# A nanobody against antibiotic biosynthesis monooxygenase

The target was antibiotic biosynthesis monooxygenase from Pseudomonadota.

Target sequence: MPGNTSKSQRIYRVDRFAVPISVRAEFLDRVRQTHEVLRTQPGFLQDMLLEQAAGNEHHIVTIVEWEDAAALAPAKVNVQAMQRKMNFDPQEFLAQNGIKAEIGNYLSI

Starting nanobody, numbered sequentially along the chain: QVQLQESGGGLVQAGSSLRLACAATGSDFIFNLAGWYRQAPGKQRGMVAIITSGGTTSYADSVKGRFTISRDNAKNTVYLQMNSLKPEDTATYYCHAELSRGASMFFLGPDYWGQGTQVTVSS

Backbone model:
């Protein structure tokens, strides 16, 4: 056990989405593109994409585990850079397609 | 535009208390995630304490029981109460915050860091 464990706290970014089935494929392509960037970032540990298939609106949960909260800011910059290169505005995409989302930062207990 | 302003640092003797404050200025924001980090000369910046929007907190082992992070949403301010200070707590303390602008991983506003406030604890 290294002596530096007191300097970091695992943090989990957990996002929950309600996604109309008509845009599910494009939504997931965008999530995967984002997660490809996240996987290259210092402090990234693992990710998980989960889905509850239910009728006309699927519920999708994305989970990313980070070594500590300091890793989030550089990762955000790089995701935003990727999105800018692709002319993709995620807020506009969510709003235009009726996708509801909740985000949260969770600490290990 | 948006700035985090730390205050409350200083030079104190071991055993003393200090209260750091970190206020967000420039617009109305809600802290989604906030924390205090510290860096002593020649060392990496390390987490001291963090608090989520829901009030869940976490602390570095070296400060548990002595430091308390809290927030005042009405003032957009996060506090670090530091009790029983030790010379080993000497560092520049930085406030970090993620301010809410959206609802998803796709929408990631920038994180903000303060300029730092010095805490020096003499024996």
């Amino acid at each position: 056990m290294p002596g530096n464990t007191s300097k970091s706290q695992r943090i989990y970014r957990v996002d929950r989405f309600a996604v109309p089935i008509s845009v599910r494929a494009e939504f997931l392509d965008r999530v995967r593109q984002t997660h490809e960037v996240l996987r290259t970032q210092p402090g990234f540990l693992q990710d998980m994409l989960l889905e509850q298939a239910a009728g006309n609106e699927h519920h999708i949960v994305t989970i990313v585990e980070w070594e500590d909260a300091a890793a989030l800011a550089p990762a955000k910059v790089n995701v935003q850079a990727m999105q800018r290169k692709m002319n993709f505005d995620p807020q506009e995409f969510l709003a235009q397609n009726g996708i509801k989302a909740e985000i949260g930062n969770y600490l290990s207990i | 535009q948006v700035q985090l302003q730390e205050s409350g640092g200083g030079l104190v003797q071991a055993g003393s208390s200090l209260r750091l404050a970190c206020a967000a200025t420039g617009s109305d924001f809600i802290f989604n995630l906030a924390g205090w980090y510290r860096q002593a000369p020649g060392k990496q910046r390390g987490m001291v304490a963090i608090i989520t929007s829901g009030g869940t907190t976490s602390y570095a082992d070296s400060v548990k029981g002595r430091f308390t992070i809290s927030r005042d949403n009405a003032k957009n301010t996060v506090y670090l109460q530091m009790n029983s200070l030790k010379p080993e707590d000497t560092a520049t303390y930085y406030c970090h915050a993620e301010l809410s602008r959206g609802a998803s991983m796709f929408f990631l506003g920038p994180d903000y860091w303060g300029q730092g406030t010095q805490v020096t604890v003499s024996s």

All structures and binding changes described here were computed, not measured.

## CDR2 and the CDR3 loop

Our calculations indicated that the first candidate, I50Q/R101Y, disfavored complex formation relative to the starting nanobody, which remained the template. In the binder, Ile50 of CDR2 had rested against target Leu107, and Arg101 of CDR3 had made a backbone hydrogen bond with target Gln91. The candidate could not be placed reliably, and neither change could be singled out.

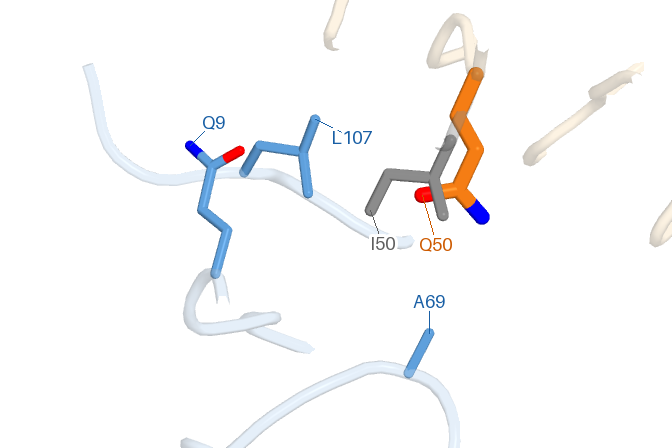
I50Q, with the old side chain gray, the new one orange, and target Gln9, Ala69 and Leu107 blue. Throughout, dashed lines are the polar contacts of just the one model drawn; the text goes by what most predictions agree on, which may be fewer bonds.

Following S104N/M105Y/D111Q in CDR3, the binder was predicted to bind more tightly, and it became the template. Position 104 moved from target Ile103 to Leu94 and Ala101, and Tyr105 met target Gln91, whereas methionine had only grazed Phe17. Gln111 gave up the salt bridge to target Lys76 and lay against Leu72 and Ala73. The whole binder shifted: its Glu98 also lost a bridge to Lys76, while its Phe107 gained target Phe17, Val31 and a backbone hydrogen bond to Arg13. Better seating of the loop may have outweighed the lost charge pairs.

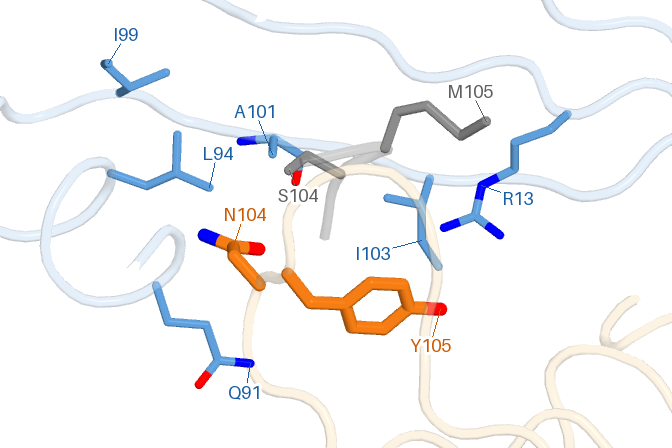
S104N/M105Y near target Gln91, Leu94, Ala101 and Ile103, with the old binder laid onto the new pose.

Compared with this template, S58L/L108Y produced much looser predicted binding. Binder Ser58 had hydrogen-bonded to target Gln9, and binder Leu108 had sat against the helical residues Ala75 and Lys76. Both replacements added bulk, but without a dependable model, crowding was only a possibility.

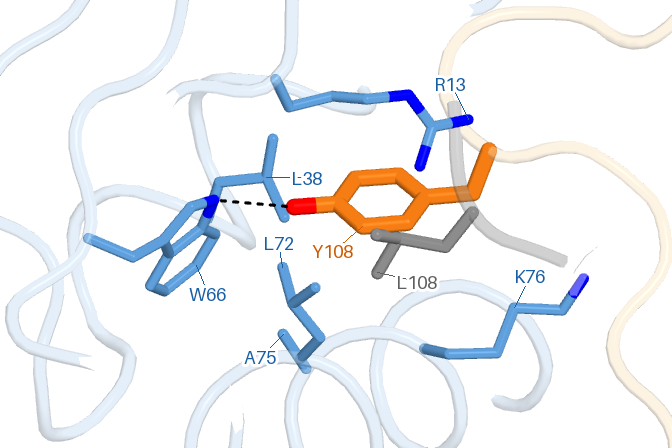
L108Y among target Arg13, Leu38, Trp66, Leu72, Ala75 and Lys76.

## The hydrophobic tip of CDR3

The calculations indicated that L33Y/F106A strongly disfavored the complex, leaving no trustworthy pose. Leu33 in CDR1 had contacted target Ile11 and Asn105, while binder Phe106 had nestled among target Phe27, Arg30, Val31, Phe88, Pro90 and Leu94. Alanine would leave that largely hydrophobic pocket unfilled, although the larger residue at 33 may also have contributed.

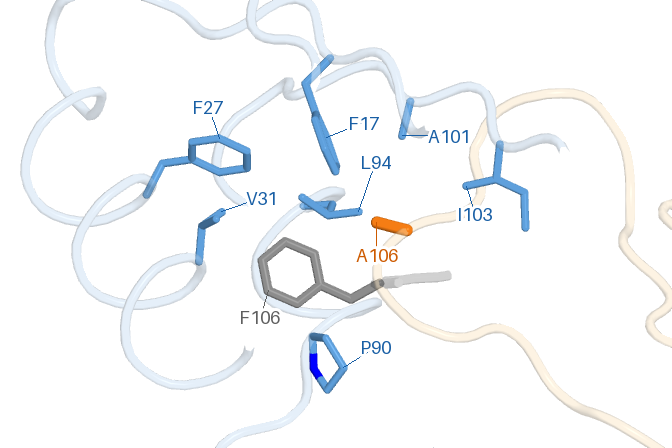
F106A beside target Phe17, Phe27, Val31, Pro90 and Leu94.

After E98S/F106I/F107Y, the binder was expected to bind far less tightly. Serine removed the carboxylate that had paired with target Arg13 and hydrogen-bonded to Asn105. Position 106 lost its ring, and 107 gained a hydroxyl where phenylalanine had met target Phe17, Val31, Thr34, His35 and Thr62. No convincing complex emerged to distinguish these effects.

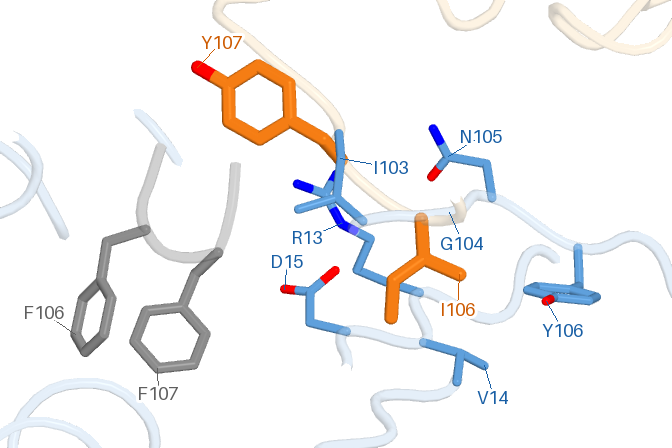
F106I/F107Y laid onto the earlier design's pose, near target Arg13, Asp15, Ile103 and Asn105.

F107I alone gave tighter predicted binding than the template and was carried forward. Isoleucine kept the backbone hydrogen bond to target Arg13 and the packing against Phe17 and Thr34, while dropping the ring's other contacts. Framework Met47 gained a main-chain hydrogen bond with target Lys7 and contact with Ser8. The smaller, branched side chain perhaps let the whole nanobody settle more closely.

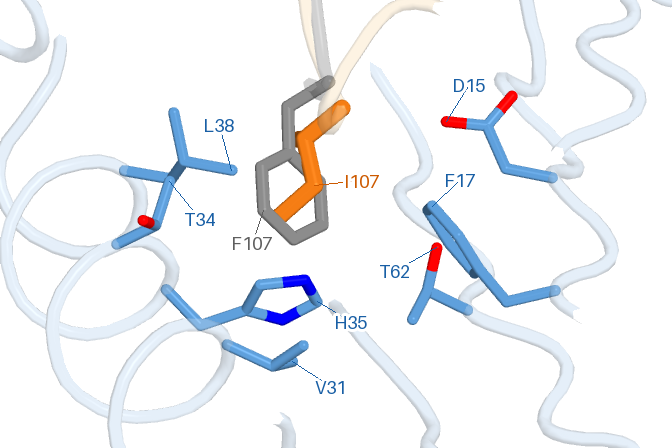
F107I among target Phe17, Val31, Thr34, His35 and Thr62.

## The strand face and the helical flank

Our calculations indicated that I50T strongly disfavored complex formation. Binder Ile50 had lain across target Gln9 and Leu107, and with the smaller, more polar threonine the binder had no reliable placement. Those local contacts alone did not explain so large an effect.

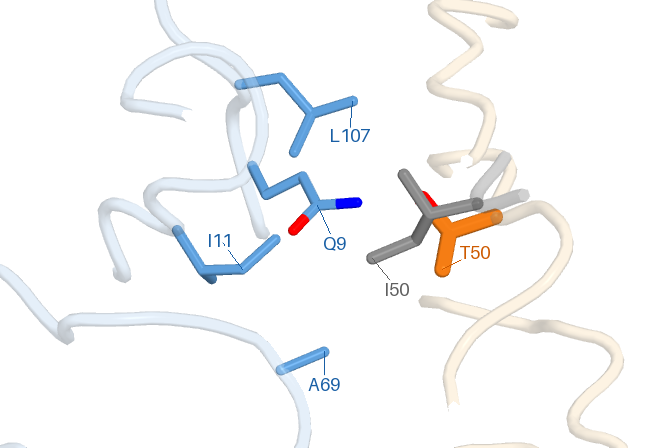
I50T beside target Gln9, Ile11, Ala69 and Leu107.

Following L108R/P110L, the binder was predicted to hold the target far less tightly, with no well-defined pose. Arginine put a positive charge where leucine had met target Ala75 and Lys76. Binder Pro110 had only brushed Lys76, but its ring may have shaped the loop, so repulsion and altered loop geometry were both plausible.

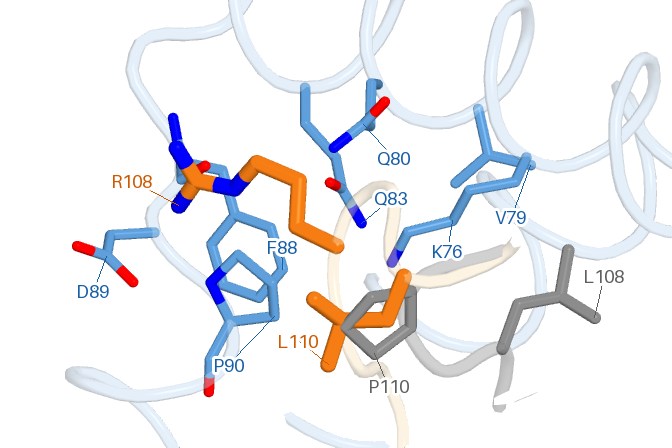
L108R/P110L laid onto the earlier design's pose, near target Lys76, Val79, Gln83 and Phe88.

T57A in CDR2 produced modelled binding equivalent to the template's and was not retained. Threonine and alanine both merely skimmed target Leu107. Contacts from binder Thr56 to that leucine and from binder Gln111 to target Lys76 disappeared without evident cost.

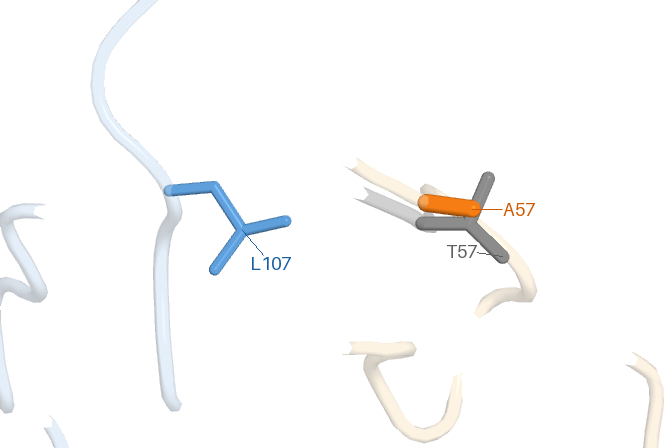
T57A next to target Leu107.

By our calculations, S58G/Y105R/Q111D strongly disfavored the complex. Gly58 lost the hydrogen bond to target Gln9, and Arg105 scarcely reached target Ile103, which tyrosine had covered. Binder Asp111 and Glu98 both regained salt bridges to target Lys76, but the pose shifted, breaking hydrogen bonds from binder Asn32 and Tyr37 to target Asn105 and Asp68, respectively. The restored charge pairs apparently did not compensate.

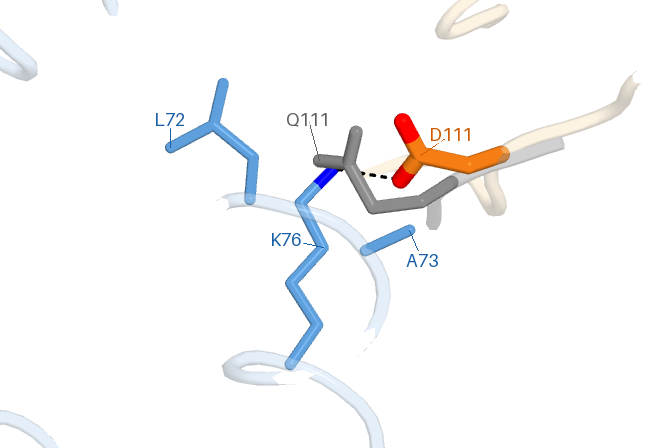
Q111D beside target Leu72, Ala73 and Lys76.

## Along CDR3

With F106L/L108Y/P110I, the binder was expected to bind much more weakly. Leu106 kept target Phe88 and Pro90 and reached Phe17 and Gln83, but lost Phe27, Arg30, Val31 and Leu94. Tyr108 packed broadly and hydrogen-bonded to target Trp66, and Ile110 met target Lys76. These gains may have been outweighed by the underfilled pocket and by binder Tyr37 parting from target Asp68.

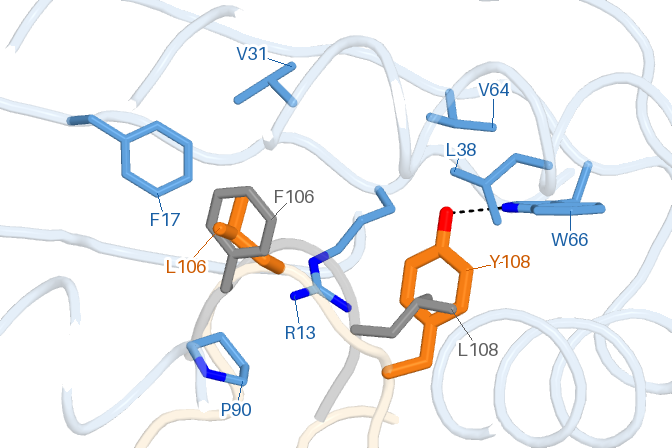
F106L/L108Y among target Arg13, Phe17, Val31, Leu38, Trp66 and Pro90.

Against the template, N104L/Q111F gave far looser predicted binding. Binder Asn104 had touched target Ala101 and made a backbone hydrogen bond with Gln91, while binder Gln111 had lain along target Leu72, Ala73 and Lys76. One or both sites may prefer a polar side chain, though the new pose was too uncertain to tell.

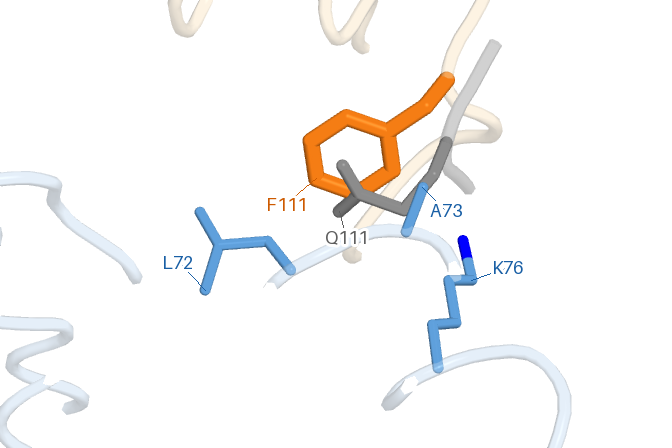
Q111F near target Leu72, Ala73 and Lys76.

The calculations indicated that S58T/I107V disfavored complex formation. Thr58 traded the hydrogen bond to target Gln9 for contact with target Leu107. Binder Val107 kept its backbone bond to Arg13 but left target Phe17 and Thr34 for Val79, and framework Tyr37 again lost target Asp68. Valine may have been too short, although its effect was not isolated.

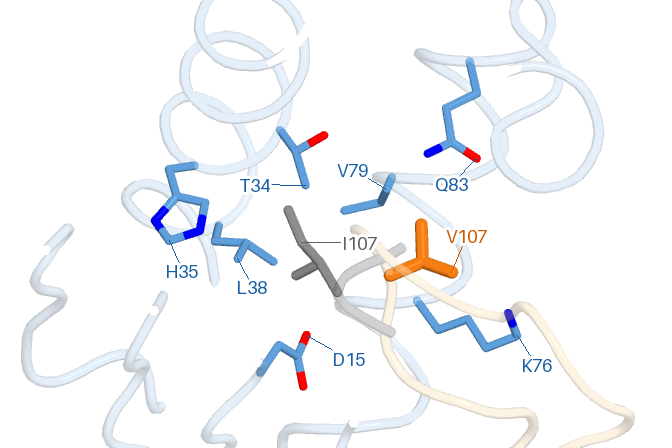
I107V among target Thr34, His35, Leu38 and Val79.

## The rim of the interface

Following D28T/S58G, the binder was predicted to bind more tightly and became the template. Position 28 in CDR1 had no stable target contact before or after. Gly58 gave up the hydrogen bond to target Gln9, and binder Glu98 lost its bond to target Asn105. The contacts did not explain the gain, but serine's hydrogen bond was evidently dispensable here.

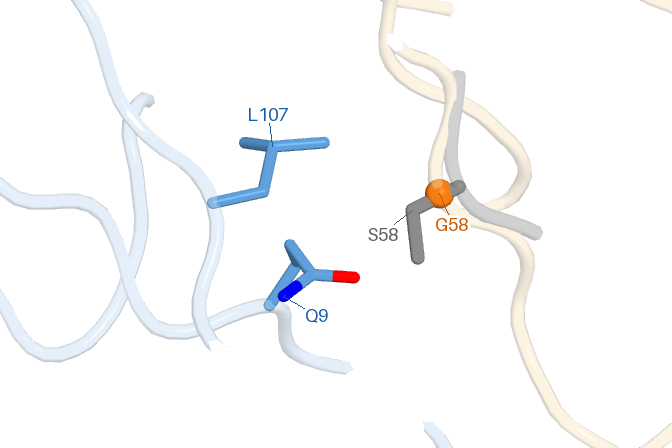
S58G beside target Gln9 and Leu107.

R101G/A103V produced much looser computed binding than the new template. Neither residue at binder position 101 engaged the target steadily, while Val103 gained contact with target Gln91. Elsewhere, binder Leu33, Thr52 and Ile107 lost target Ala69, Asn105 and Thr34, respectively. Glycine may have made CDR3 too flexible.

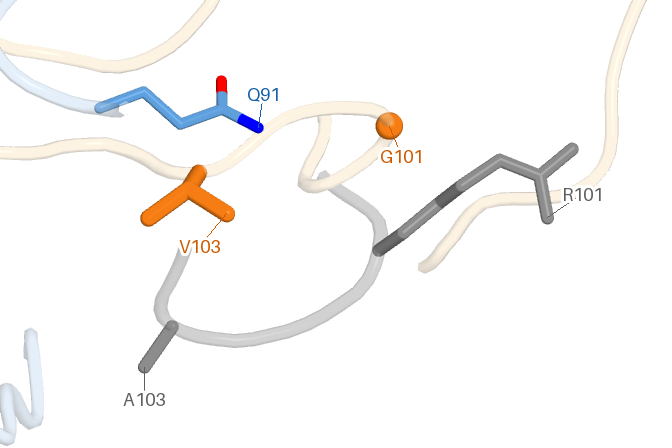
R101G/A103V near target Gln91, with the old binder laid onto the new pose.

Our calculations indicated that T57Y/Y105W strongly disfavored the complex. Binder Thr57 had only grazed target Leu107, whereas binder Tyr105 had rested on target Ile103. Either larger side chain might have been hard to accommodate, but there was no reliable structure to check.

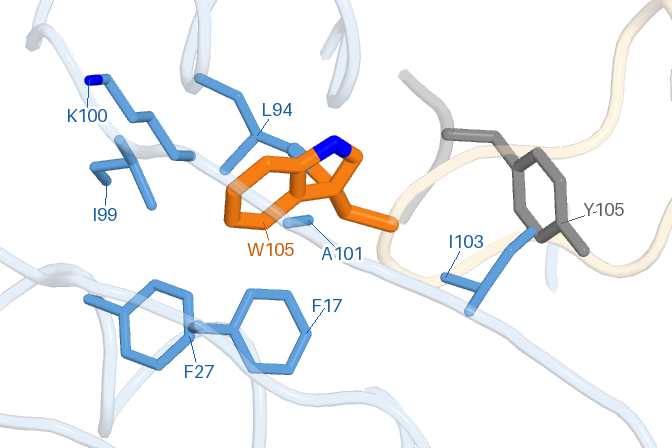
Y105W among target Phe17, Phe27, Leu94, Ala101 and Ile103.

After F29L/I50T/A103V, the binder was expected to bind about as tightly as the template, which was kept. Binder position 29 made no steady contact, Thr50 retained only a light touch on target Gln9 and Leu107, and Val103 brushed target Gln91. Since I50T alone had been costly earlier, its effect seemed to depend on the surrounding sequence. Tolerance of A103V also pointed, tentatively, to R101G as the problem in their pairing.

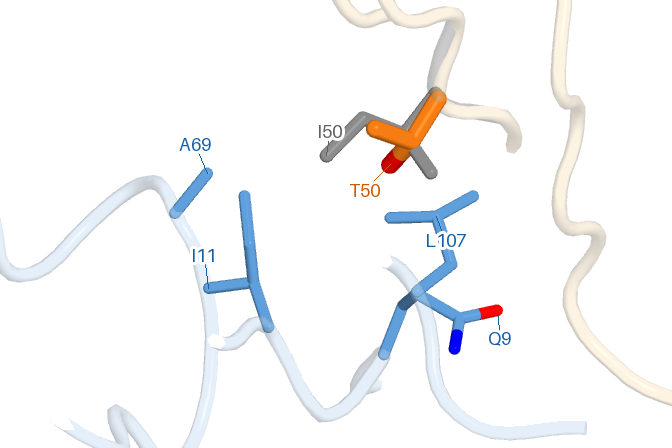
I50T near target Gln9, Ile11, Ala69 and Leu107.

T57A, made on this template, again gave equivalent predicted binding and was not retained. Both side chains made only glancing contact with target Leu107, consistent with a peripheral position.

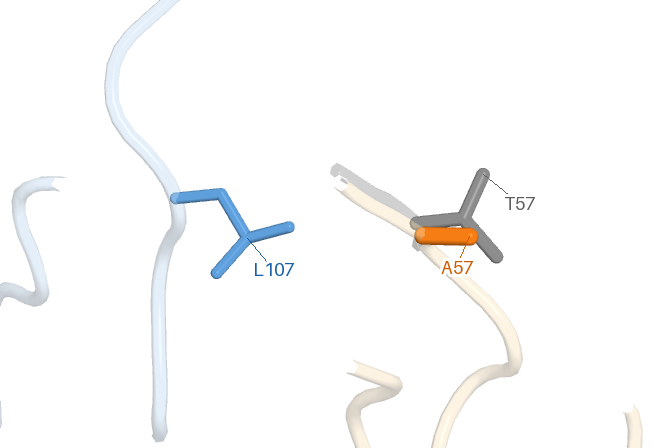
T57A beside target Leu107.

## The whole interface

The best design carried D28T/S58G/S104N/M105Y/F107I/D111Q. It was predicted to bind far better than the starting nanobody, with a confidently modelled interface.

Final sequence: QVQLQESGGGLVQAGSSLRLACAATGSTFIFNLAGWYRQAPGKQRGMVAIITSGGTTGYADSVKGRFTISRDNAKNTVYLQMNSLKPEDTATYYCHAELSRGANYFILGPQYWGQGTQVTVSS

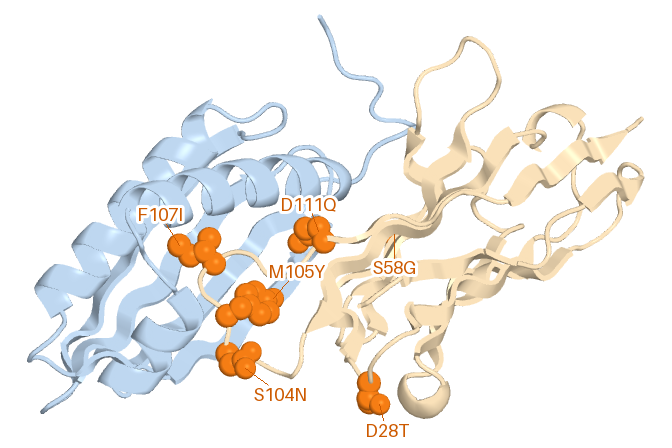
The final complex, with the target pale blue, the binder pale orange, and side chains that differ from the start as orange spheres.

The predictions favored a hydrophobic CDR3 tip of closely matched size: Phe106 in the pocket around target Phe27, Val31 and Leu94, Ile107 against target Val31 and Thr34, and Leu108 on target Ala75 and Lys76. Backbone hydrogen bonds to target Arg13 and Lys76 accompanied that packing. Around the tip, they favored acidic Glu98 opposite target Arg13, aromatic Tyr105 on target Ile103, and neutral, polar Gln111 along the helix.

Further support came from binder Asn32, Leu33, Ile50, Thr52 and Thr56, mainly on the target's strands, and from framework Tyr37, Met47 and Trp113. Small residues suited binder positions 57 and 58.

Mostly on the evidence of combined changes, the predictions argued against shrinking binder Phe106, shortening Ile107, placing larger or positively charged residues at 105 or 108, and putting glycine at 101. They also disfavored candidates that gained salt bridges or local packing while pulling the framework's Tyr37 away from target Asp68.